A glycine in a surface loop marked the site on this target, a DUF4286 domain-containing protein from Chitinophagaceae. Having no side chain, it offered only backbone to a binder, in a surface otherwise built largely from helices. The binder was a 126-residue nanobody. Every structure and binding outcome described here was computed, and none was measured.

Target sequence: MLIYNVTTKIEASLAQQWLLWMQTEHIPAVMATGCFTDYKMVRLLDLDESEGPTYATQYTAAERGDYEDYLQRYAVDLRDAAFKRWGNSFISFRSLMEVIA

Starting nanobody: QVQLVESGGGLVQAGGSLRLSCAASGRTSGIQAMGWFRQAPGKEREIVGAISLRRKRAYYADSVRGRVTISRDYAQNTVYLQMNSLKPEDTAVYYCAAIEFSKSGSSSGSTINKYWGQGTQVTVSS

Structure prediction before any mutation:
């Protein structure tokens, strides 16, 4: 079982709009691909927020093949949609994690 | 170019069940996912659930998990939302949505198109 983690720093003035968009538009579209079984979104605390807050959105994939299918078929479209909506207002880092416990 | 028509809404008592339908017509060959959203009075629209038409996997929001099922009729381009154990908190306008993904191997920009139905009212009395 894997977690596809997307850590995003977003400008403070846009964070509320971006959170609404994430919950009503982007996350539903990612989940609609069928590649992930669940998600969790959290805010990272105790960080320097002078350039905006940081959030992590973590998608659970049952198997590596599900994650690879997401990358092959859907990821470009979803990243392009985010870029069309927000431009360069956010910075994202991605990591793939294995669930140990 | 895709039209979605919801039906099956209405009044139901708490604890009851209701089945919503969403019929898709027009240029439906590019639709890769369909789902349901709802908007209660004074609240933001929220996802109820979605199904990938290719992978046949459904996702459900936590607020409805275990009480709803999304299914598809292969012959009719119709997606259903079966809702059981309904609560007054489930009262909302329910919208069908469909998503087109444009990309498979493309090197240039791609487009996600979303289509919405008109909505159908579900009212759950206590």

Numbering runs sequentially along each chain and follows no antibody scheme. At the start, the nanobody's CDR2 met that glycine, Gly34, and the target's acidic Asp66 and Asp69. CDR3 lay along the helical stretch from target Tyr74 to Lys84, while framework Phe37 and Ile47 rested against target Pro28.

## Step 1: Position 59

The edit was Tyr59→Gln in CDR2, and predicted binding worsened sharply. The tyrosine had lain against target Met31 and Tyr39. With the flexible, polar glutamine, the nanobody could not be placed reliably, so there were no new contacts to explain the size of the loss. Tyr59 stayed.

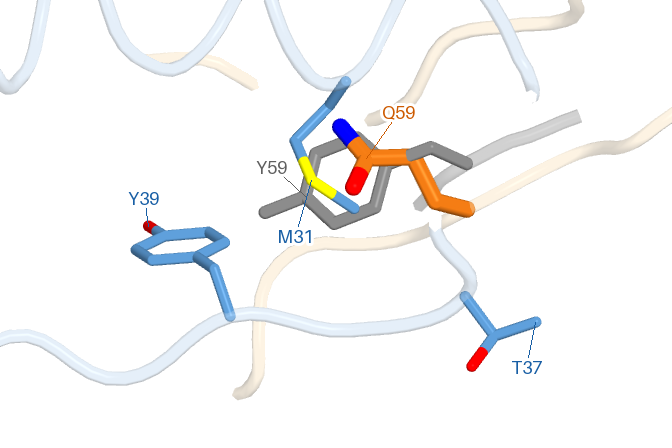
Tyr59→Gln, with the old side chain in gray, the new one in orange, and target Met31, Thr37 and Tyr39 in blue. In every panel, a dashed line is a polar contact in that particular model; the text goes by what most predictions agree on, which may be fewer bonds.

## Step 2: Positions 52, 55 and 101

With Ser52→Gln and Arg55→Gly in CDR2 and Phe101→Leu in CDR3, the binder was predicted to fall far below the baseline. Ser52 had hydrogen-bonded to the backbone of target Thr33, Arg55 had paired with target Asp66 and Asp69, and Phe101 had nestled among target Thr33, Tyr74, Asp77 and Leu78. No convincing complex emerged, and the loss could not be pinned on any one edit.

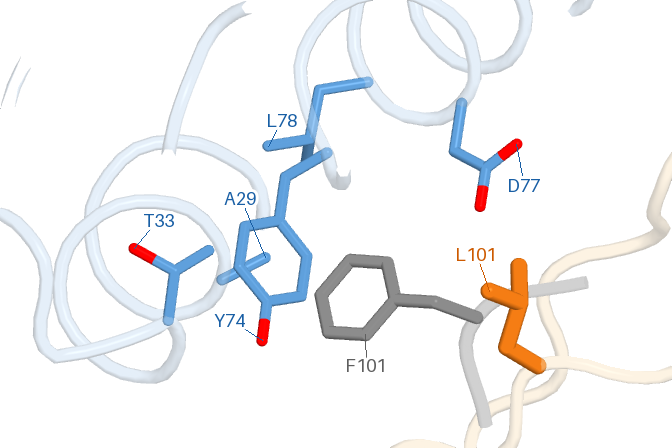
Phe101→Leu, laid onto the earlier design's pose, among target Ala29, Thr33, Tyr74, Asp77 and Leu78.

## Step 3: Position 103

For Lys103→Arg in CDR3, the prediction was essentially no change in affinity. The lysine had only grazed target Asp77. The arginine leaned on target Arg73, and binder Thr111 picked up contacts with target Asp77 and Asp80. Bringing like charges together may have offset those gains, and the edit was not kept.

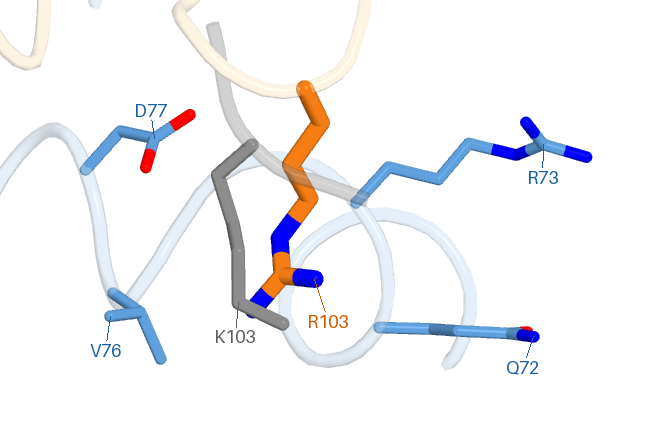
Lys103→Arg beside target Gln72, Arg73, Val76 and Asp77.

## Step 4: Positions 54, 57 and 102

Here it was Arg54→Tyr and Arg57→Tyr in CDR2, with Ser102→Lys in CDR3, and modelled binding became much worse. Arg54 had formed a salt bridge with target Asp69, Arg57 had bonded to the backbone of target Gly34, and the backbone of Ser102 had bonded to target Asp77. The variant's position was uncertain. Removing positive charge near an acidic patch was a plausible cause, though the edits were not separated.

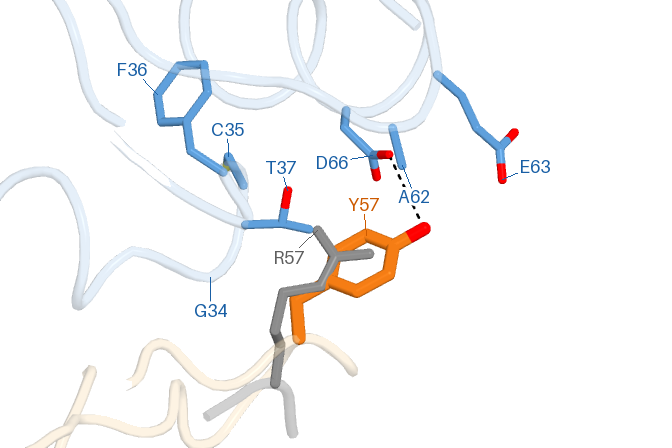
Arg57→Tyr near target Gly34, Thr37, Glu63 and Asp66.

## Step 5: Position 112

With Ile112→Val in CDR3, the binder matched the baseline in predicted binding. Valine, also branched and nonpolar but a carbon smaller, touched the same target residues: Asp77, Leu78 and Ala81. The extra carbon apparently contributed little. The baseline kept isoleucine.

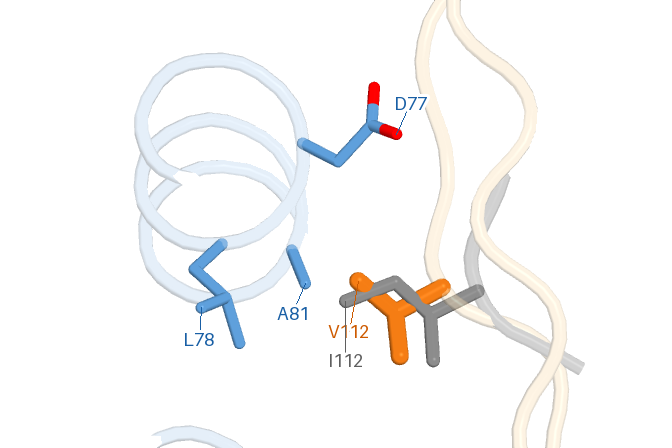
Ile112→Val against target Asp77, Leu78 and Ala81.

## Step 6: Position 101

For Phe101→Asn, the computed outcome was a large loss of affinity. The ring had spanned the space between target Thr33 in the loop and the helical Tyr74, Asp77 and Leu78. Asparagine gave no dependable binding geometry, probably because a small amide could not replace that broad nonpolar surface.

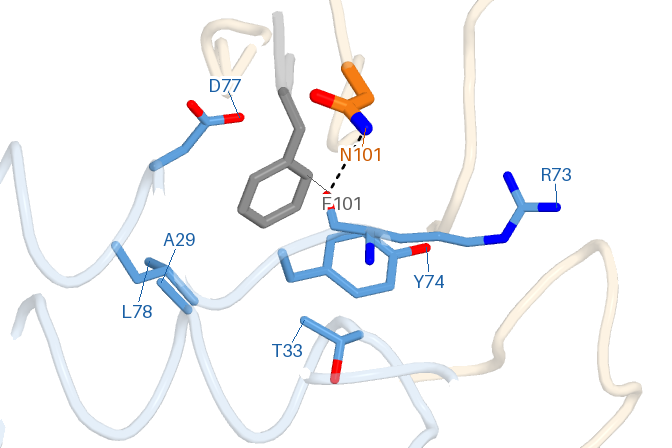
Phe101→Asn among target Thr33, Tyr74, Asp77 and Leu78.

## Step 7: Position 59

This time the edit was Tyr59→Asn, and predicted binding held. Asparagine gave up target Tyr39 but stayed against Met31 and added a hydrogen bond to its backbone. The ring therefore seemed dispensable. Perhaps the shorter amide was positioned for a compensating bond that glutamine could not make. With no gain, Tyr59 remained.

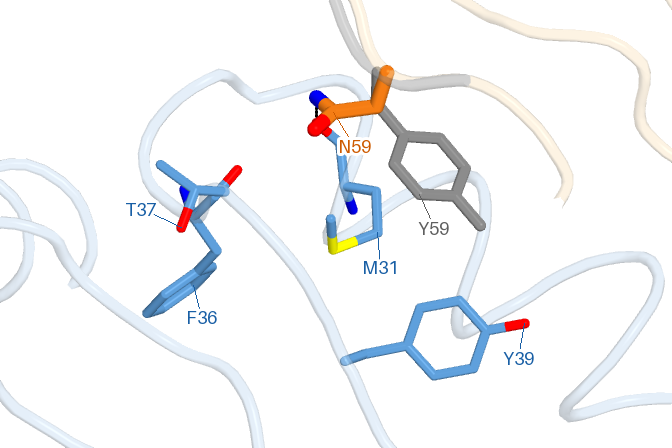
Tyr59→Asn beside target Met31, Phe36, Thr37 and Tyr39.

## Step 8: Positions 52, 54 and 57

Carrying Ser52→Tyr, Arg54→Phe and Arg57→Thr, the binder was predicted to underperform the baseline badly. The original CDR2 residues had bonded to the target backbone at Thr33 and Gly34, and to target Asp69 and Tyr74. No trustworthy arrangement replaced that one. Crowding at position 52 and the loss of charge could both have contributed.

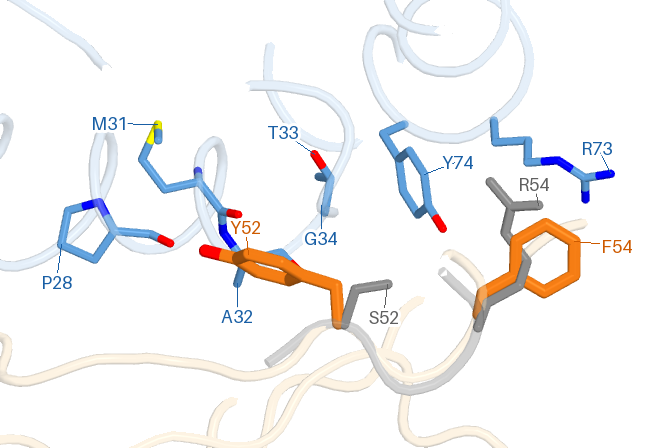
Ser52→Tyr and Arg54→Phe, laid onto the earlier design's pose, near target Ala32, Thr33, Gly34, Arg73 and Tyr74.

## Step 9: Position 55

For Arg55→Gln, the prediction was a loss of affinity. Arginine had lain along target Gly34 and Cys35, bonded to the Gly34 backbone and formed salt bridges with Asp66 and Asp69. Glutamine managed only a hydrogen bond to Asp69. Binder Arg57 took over the pairing with target Asp66, but this apparently did not make up for the reach and charge of Arg55, which stayed.

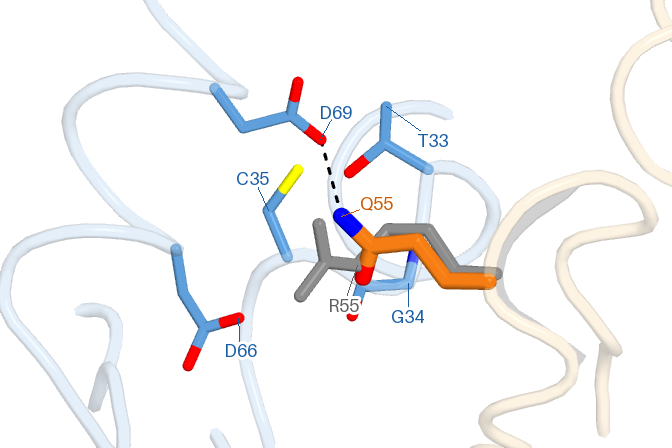
Arg55→Gln facing target Gly34, Cys35, Asp66 and Asp69.

## Step 10: Position 101

The edit here was Phe101→Tyr, and predicted binding improved. The ring still sat against target Thr33 and Tyr74, and although its packing with Asp77 and Leu78 dropped away, it gained a hydrogen bond to the backbone of target Ala29. The added hydroxyl probably gave the ring a polar anchor. Tyr101 entered the baseline.

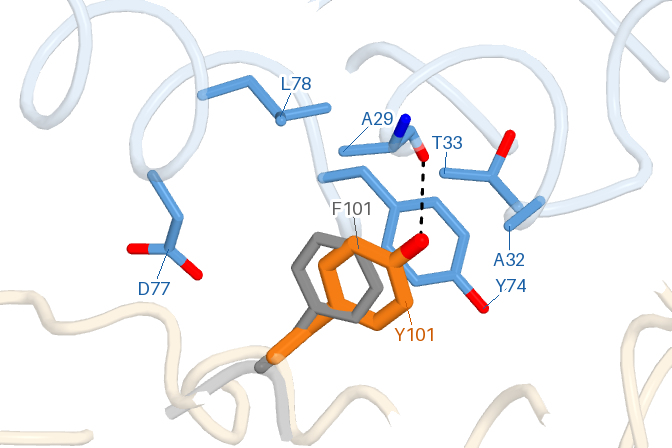
Phe101→Tyr among target Ala29, Thr33, Tyr74, Asp77 and Leu78.

## Step 11: Position 101

With Tyr101→Ser in place, computed binding fell far short of the new baseline, and the complex was poorly defined. Serine kept a hydroxyl but was presumably too short to reach target Ala29, and it had no ring to set against Thr33 and Tyr74.

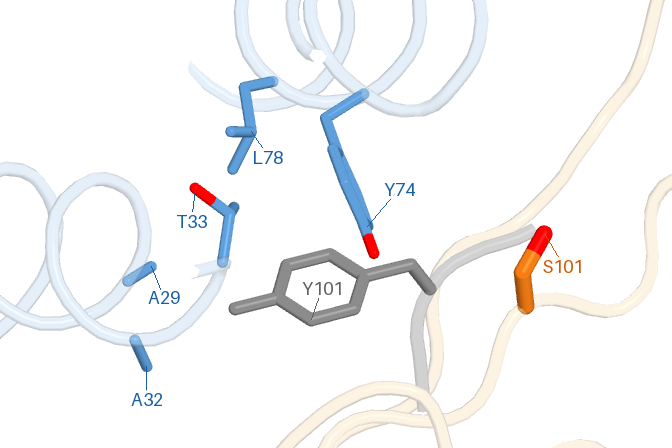
Tyr101→Ser among target Ala29, Thr33, Tyr74 and Leu78.

## Step 12: Positions 52, 54 and 101

For Ser52→Thr, Arg54→Tyr and Tyr101→Glu together, the expected outcome was a steep drop in affinity. The edits altered the residues bonded to target Thr33, Asp69 and Ala29, respectively, and left no clear binding mode. Replacing the ring with a carboxylate looked costly given the other results at 101, but the CDR2 edits could have shared the blame.

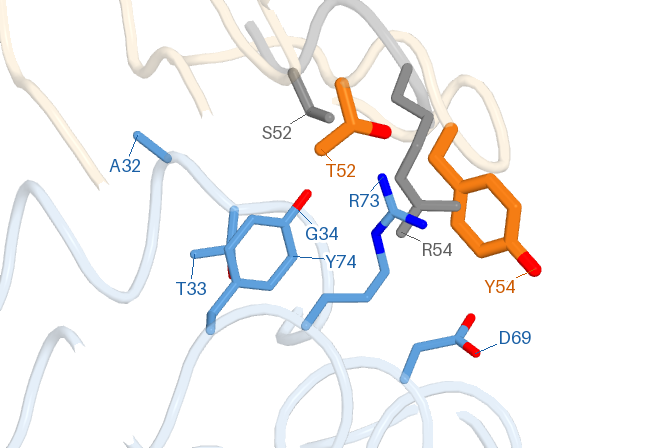
Arg54→Tyr and Ser52→Thr near target Thr33, Gly34, Asp69, Arg73 and Tyr74.

## Step 13: Position 110

Next came Ser110→Glu in CDR3, and modelled binding stayed about level. Ser110 had hydrogen-bonded to target Asp77 and Asp80 in the starting design, but in this baseline it merely brushed them. Glutamate did the same, seemingly neither finding a partner nor paying much for the nearby acids. It was not kept.

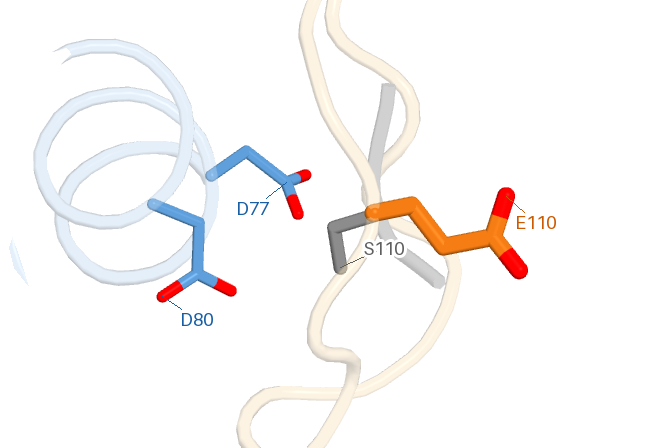
Ser110→Glu near target Asp77 and Asp80.

## Step 14: Position 101

With Tyr101→Arg, the binder was predicted to trail the baseline by a wide margin, and its placement became unreliable. Arginine had length and hydrogen-bond donors, yet a flexible, charged chain was probably a poor substitute for a rigid ring among target Ala29, Thr33 and Tyr74. Tyr101 stayed.

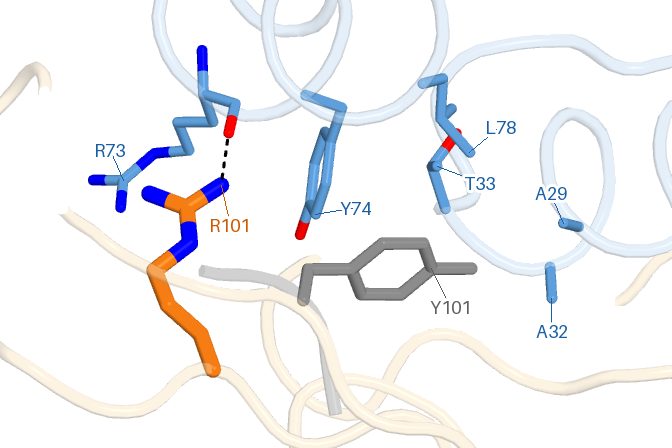
Tyr101→Arg among target Ala29, Thr33, Arg73, Tyr74 and Leu78.

## Step 15: Positions 32, 110 and 112

For Gln32→Asp in CDR1, with Ser110→Asp and Ile112→Val in CDR3, the prediction was a gain of affinity. Residue 32 hardly reached target Tyr74 before or after. Asp110 formed a salt bridge with target Lys84, which the longer glutamate had not done. Val112 kept target Leu78 and traded Asp77 for Ala81.

The salt bridge was an attractive explanation, since valine alone had been neutral in an earlier baseline, but neither aspartate was tested by itself. All three edits were carried forward.

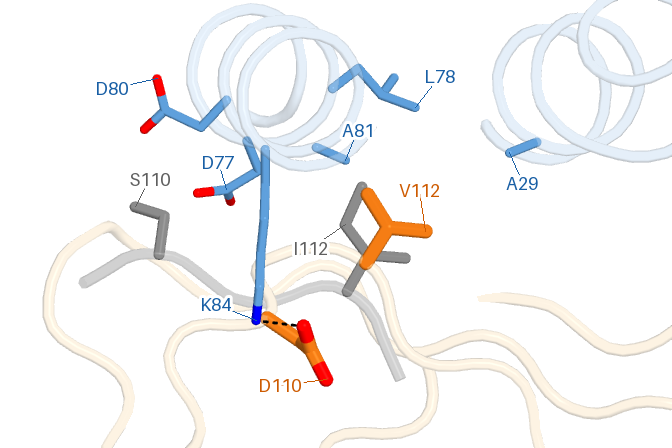
Ile112→Val and Ser110→Asp along target Asp77, Leu78, Asp80, Ala81 and Lys84.

## Step 16: Positions 55, 59 and 102

The edits were Arg55→Ile, Tyr59→Ala and Ser102→Arg, and predicted binding deteriorated greatly. Isoleucine still touched target Gly34 but lost the backbone bond and the salt bridges to Asp66 and Asp69. Alanine kept target Met31 without reaching Tyr39, and residue 102 stayed at the fringe of target Asp77.

Elsewhere, binder Lys114 regained a salt bridge with target Glu25, while Val112 slipped off target Ala81. Losing Arg55 probably mattered, as it had on its own, though the other edits may have deepened the fall. None was kept.

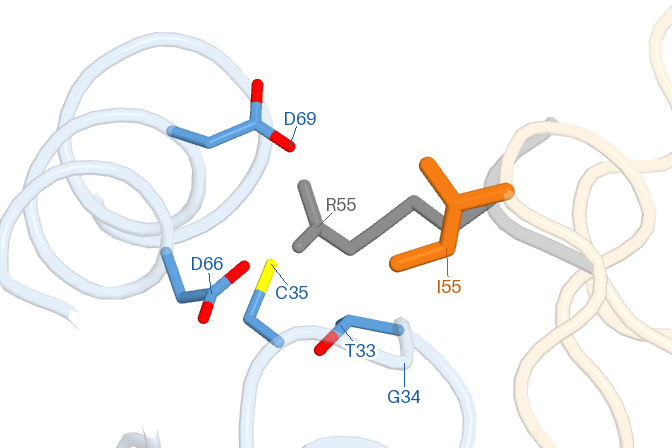
Arg55→Ile facing target Gly34, Cys35, Asp66 and Asp69.

## Step 17: Position 111

With Thr111→Gly in CDR3, the binder underperformed the baseline in computed binding. Threonine had bonded to the target backbone at Asp77 and Ala81 and rested against Asp77 and Asp80, whereas glycine only skimmed the helix.

The effects spread. Binder Asp110 left target Lys84 and came near the like-charged Glu25, Arg54 lost its bond to target Tyr74, and Tyr101 exchanged target Leu78 for new contacts with Ala32 and Thr33. This suggested that Thr111 helped hold the loop in register, and it was retained.

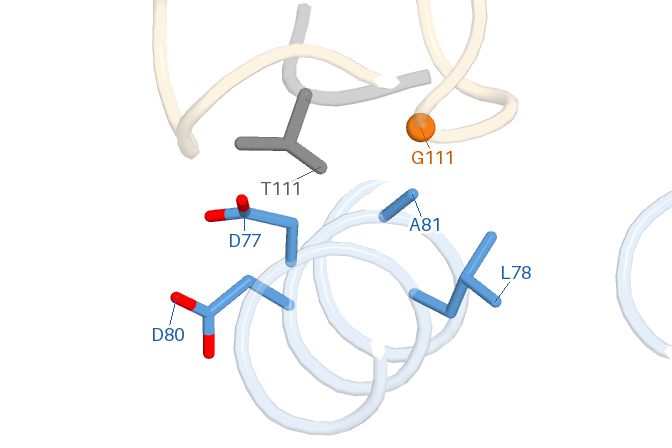
Thr111→Gly beside target Asp77, Leu78, Asp80 and Ala81.

## Step 18: Position 114

For Lys114→Phe in CDR3, the predicted outcome was higher affinity. In this baseline the lysine had hydrogen-bonded to the backbone of target Glu25 without forming a salt bridge. Phenylalanine instead lay against target Glu25 and Ala29. A glutamate has nonpolar carbons as well as a charge, and covering these and the alanine was plausibly worth more than the lost bond. The edit was kept.

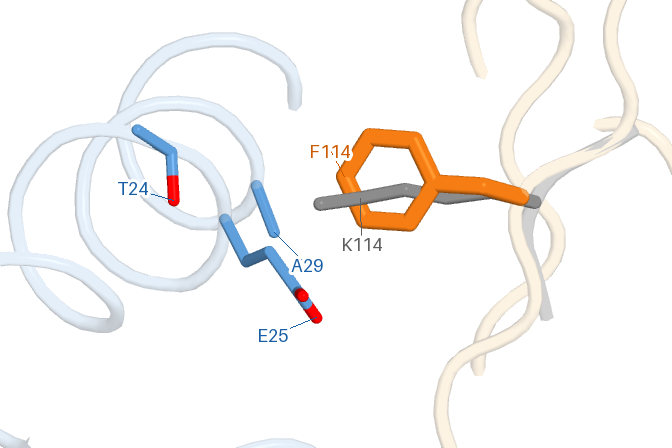
Lys114→Phe against target Thr24, Glu25 and Ala29.

## The resulting design

The best design came from step 18 and carried Gln32→Asp, Phe101→Tyr, Ser110→Asp, Ile112→Val and Lys114→Phe. It was predicted to bind far better than the starting nanobody, with a confidently modelled interface.

Final sequence: QVQLVESGGGLVQAGGSLRLSCAASGRTSGIDAMGWFRQAPGKEREIVGAISLRRKRAYYADSVRGRVTISRDYAQNTVYLQMNSLKPEDTAVYYCAAIEYSKSGSSSGDTVNFYWGQGTQVTVSS

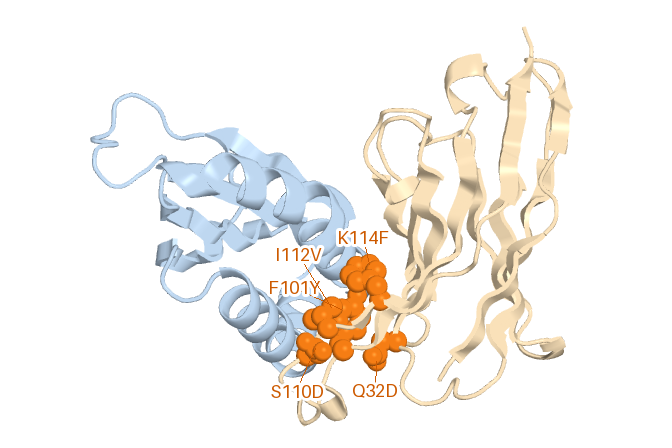
The whole final complex, with the target in pale blue, the binder in pale orange, and the side chains that differ from the start as orange spheres.

## What this target wanted

The predictions favored an aromatic ring at binder position 101, against target Thr33 and Tyr74, and preferred tyrosine, which also reached the Ala29 backbone. Elsewhere in CDR3 they favored threonine over glycine at 111, bonded to the helix, and phenylalanine over lysine at 114, covering target Glu25 and Ala29. Aspartate at 110, paired with target Lys84, belonged to a favorable combination, while 112 accepted either isoleucine or valine.

In CDR2 they favored arginine at 55, linking the target's Gly34 backbone to Asp66 and Asp69. Ser52, Arg54 and Arg57 looked worth preserving, though they were only ever changed in groups. Position 59 accepted tyrosine or asparagine against target Met31. The framework contacts with target Pro28 persisted but went untested.

The changes to avoid, by these predictions, were small polar or charged residues at 101, loss of the positive charge at 55, glutamine at 59 and glycine at 111.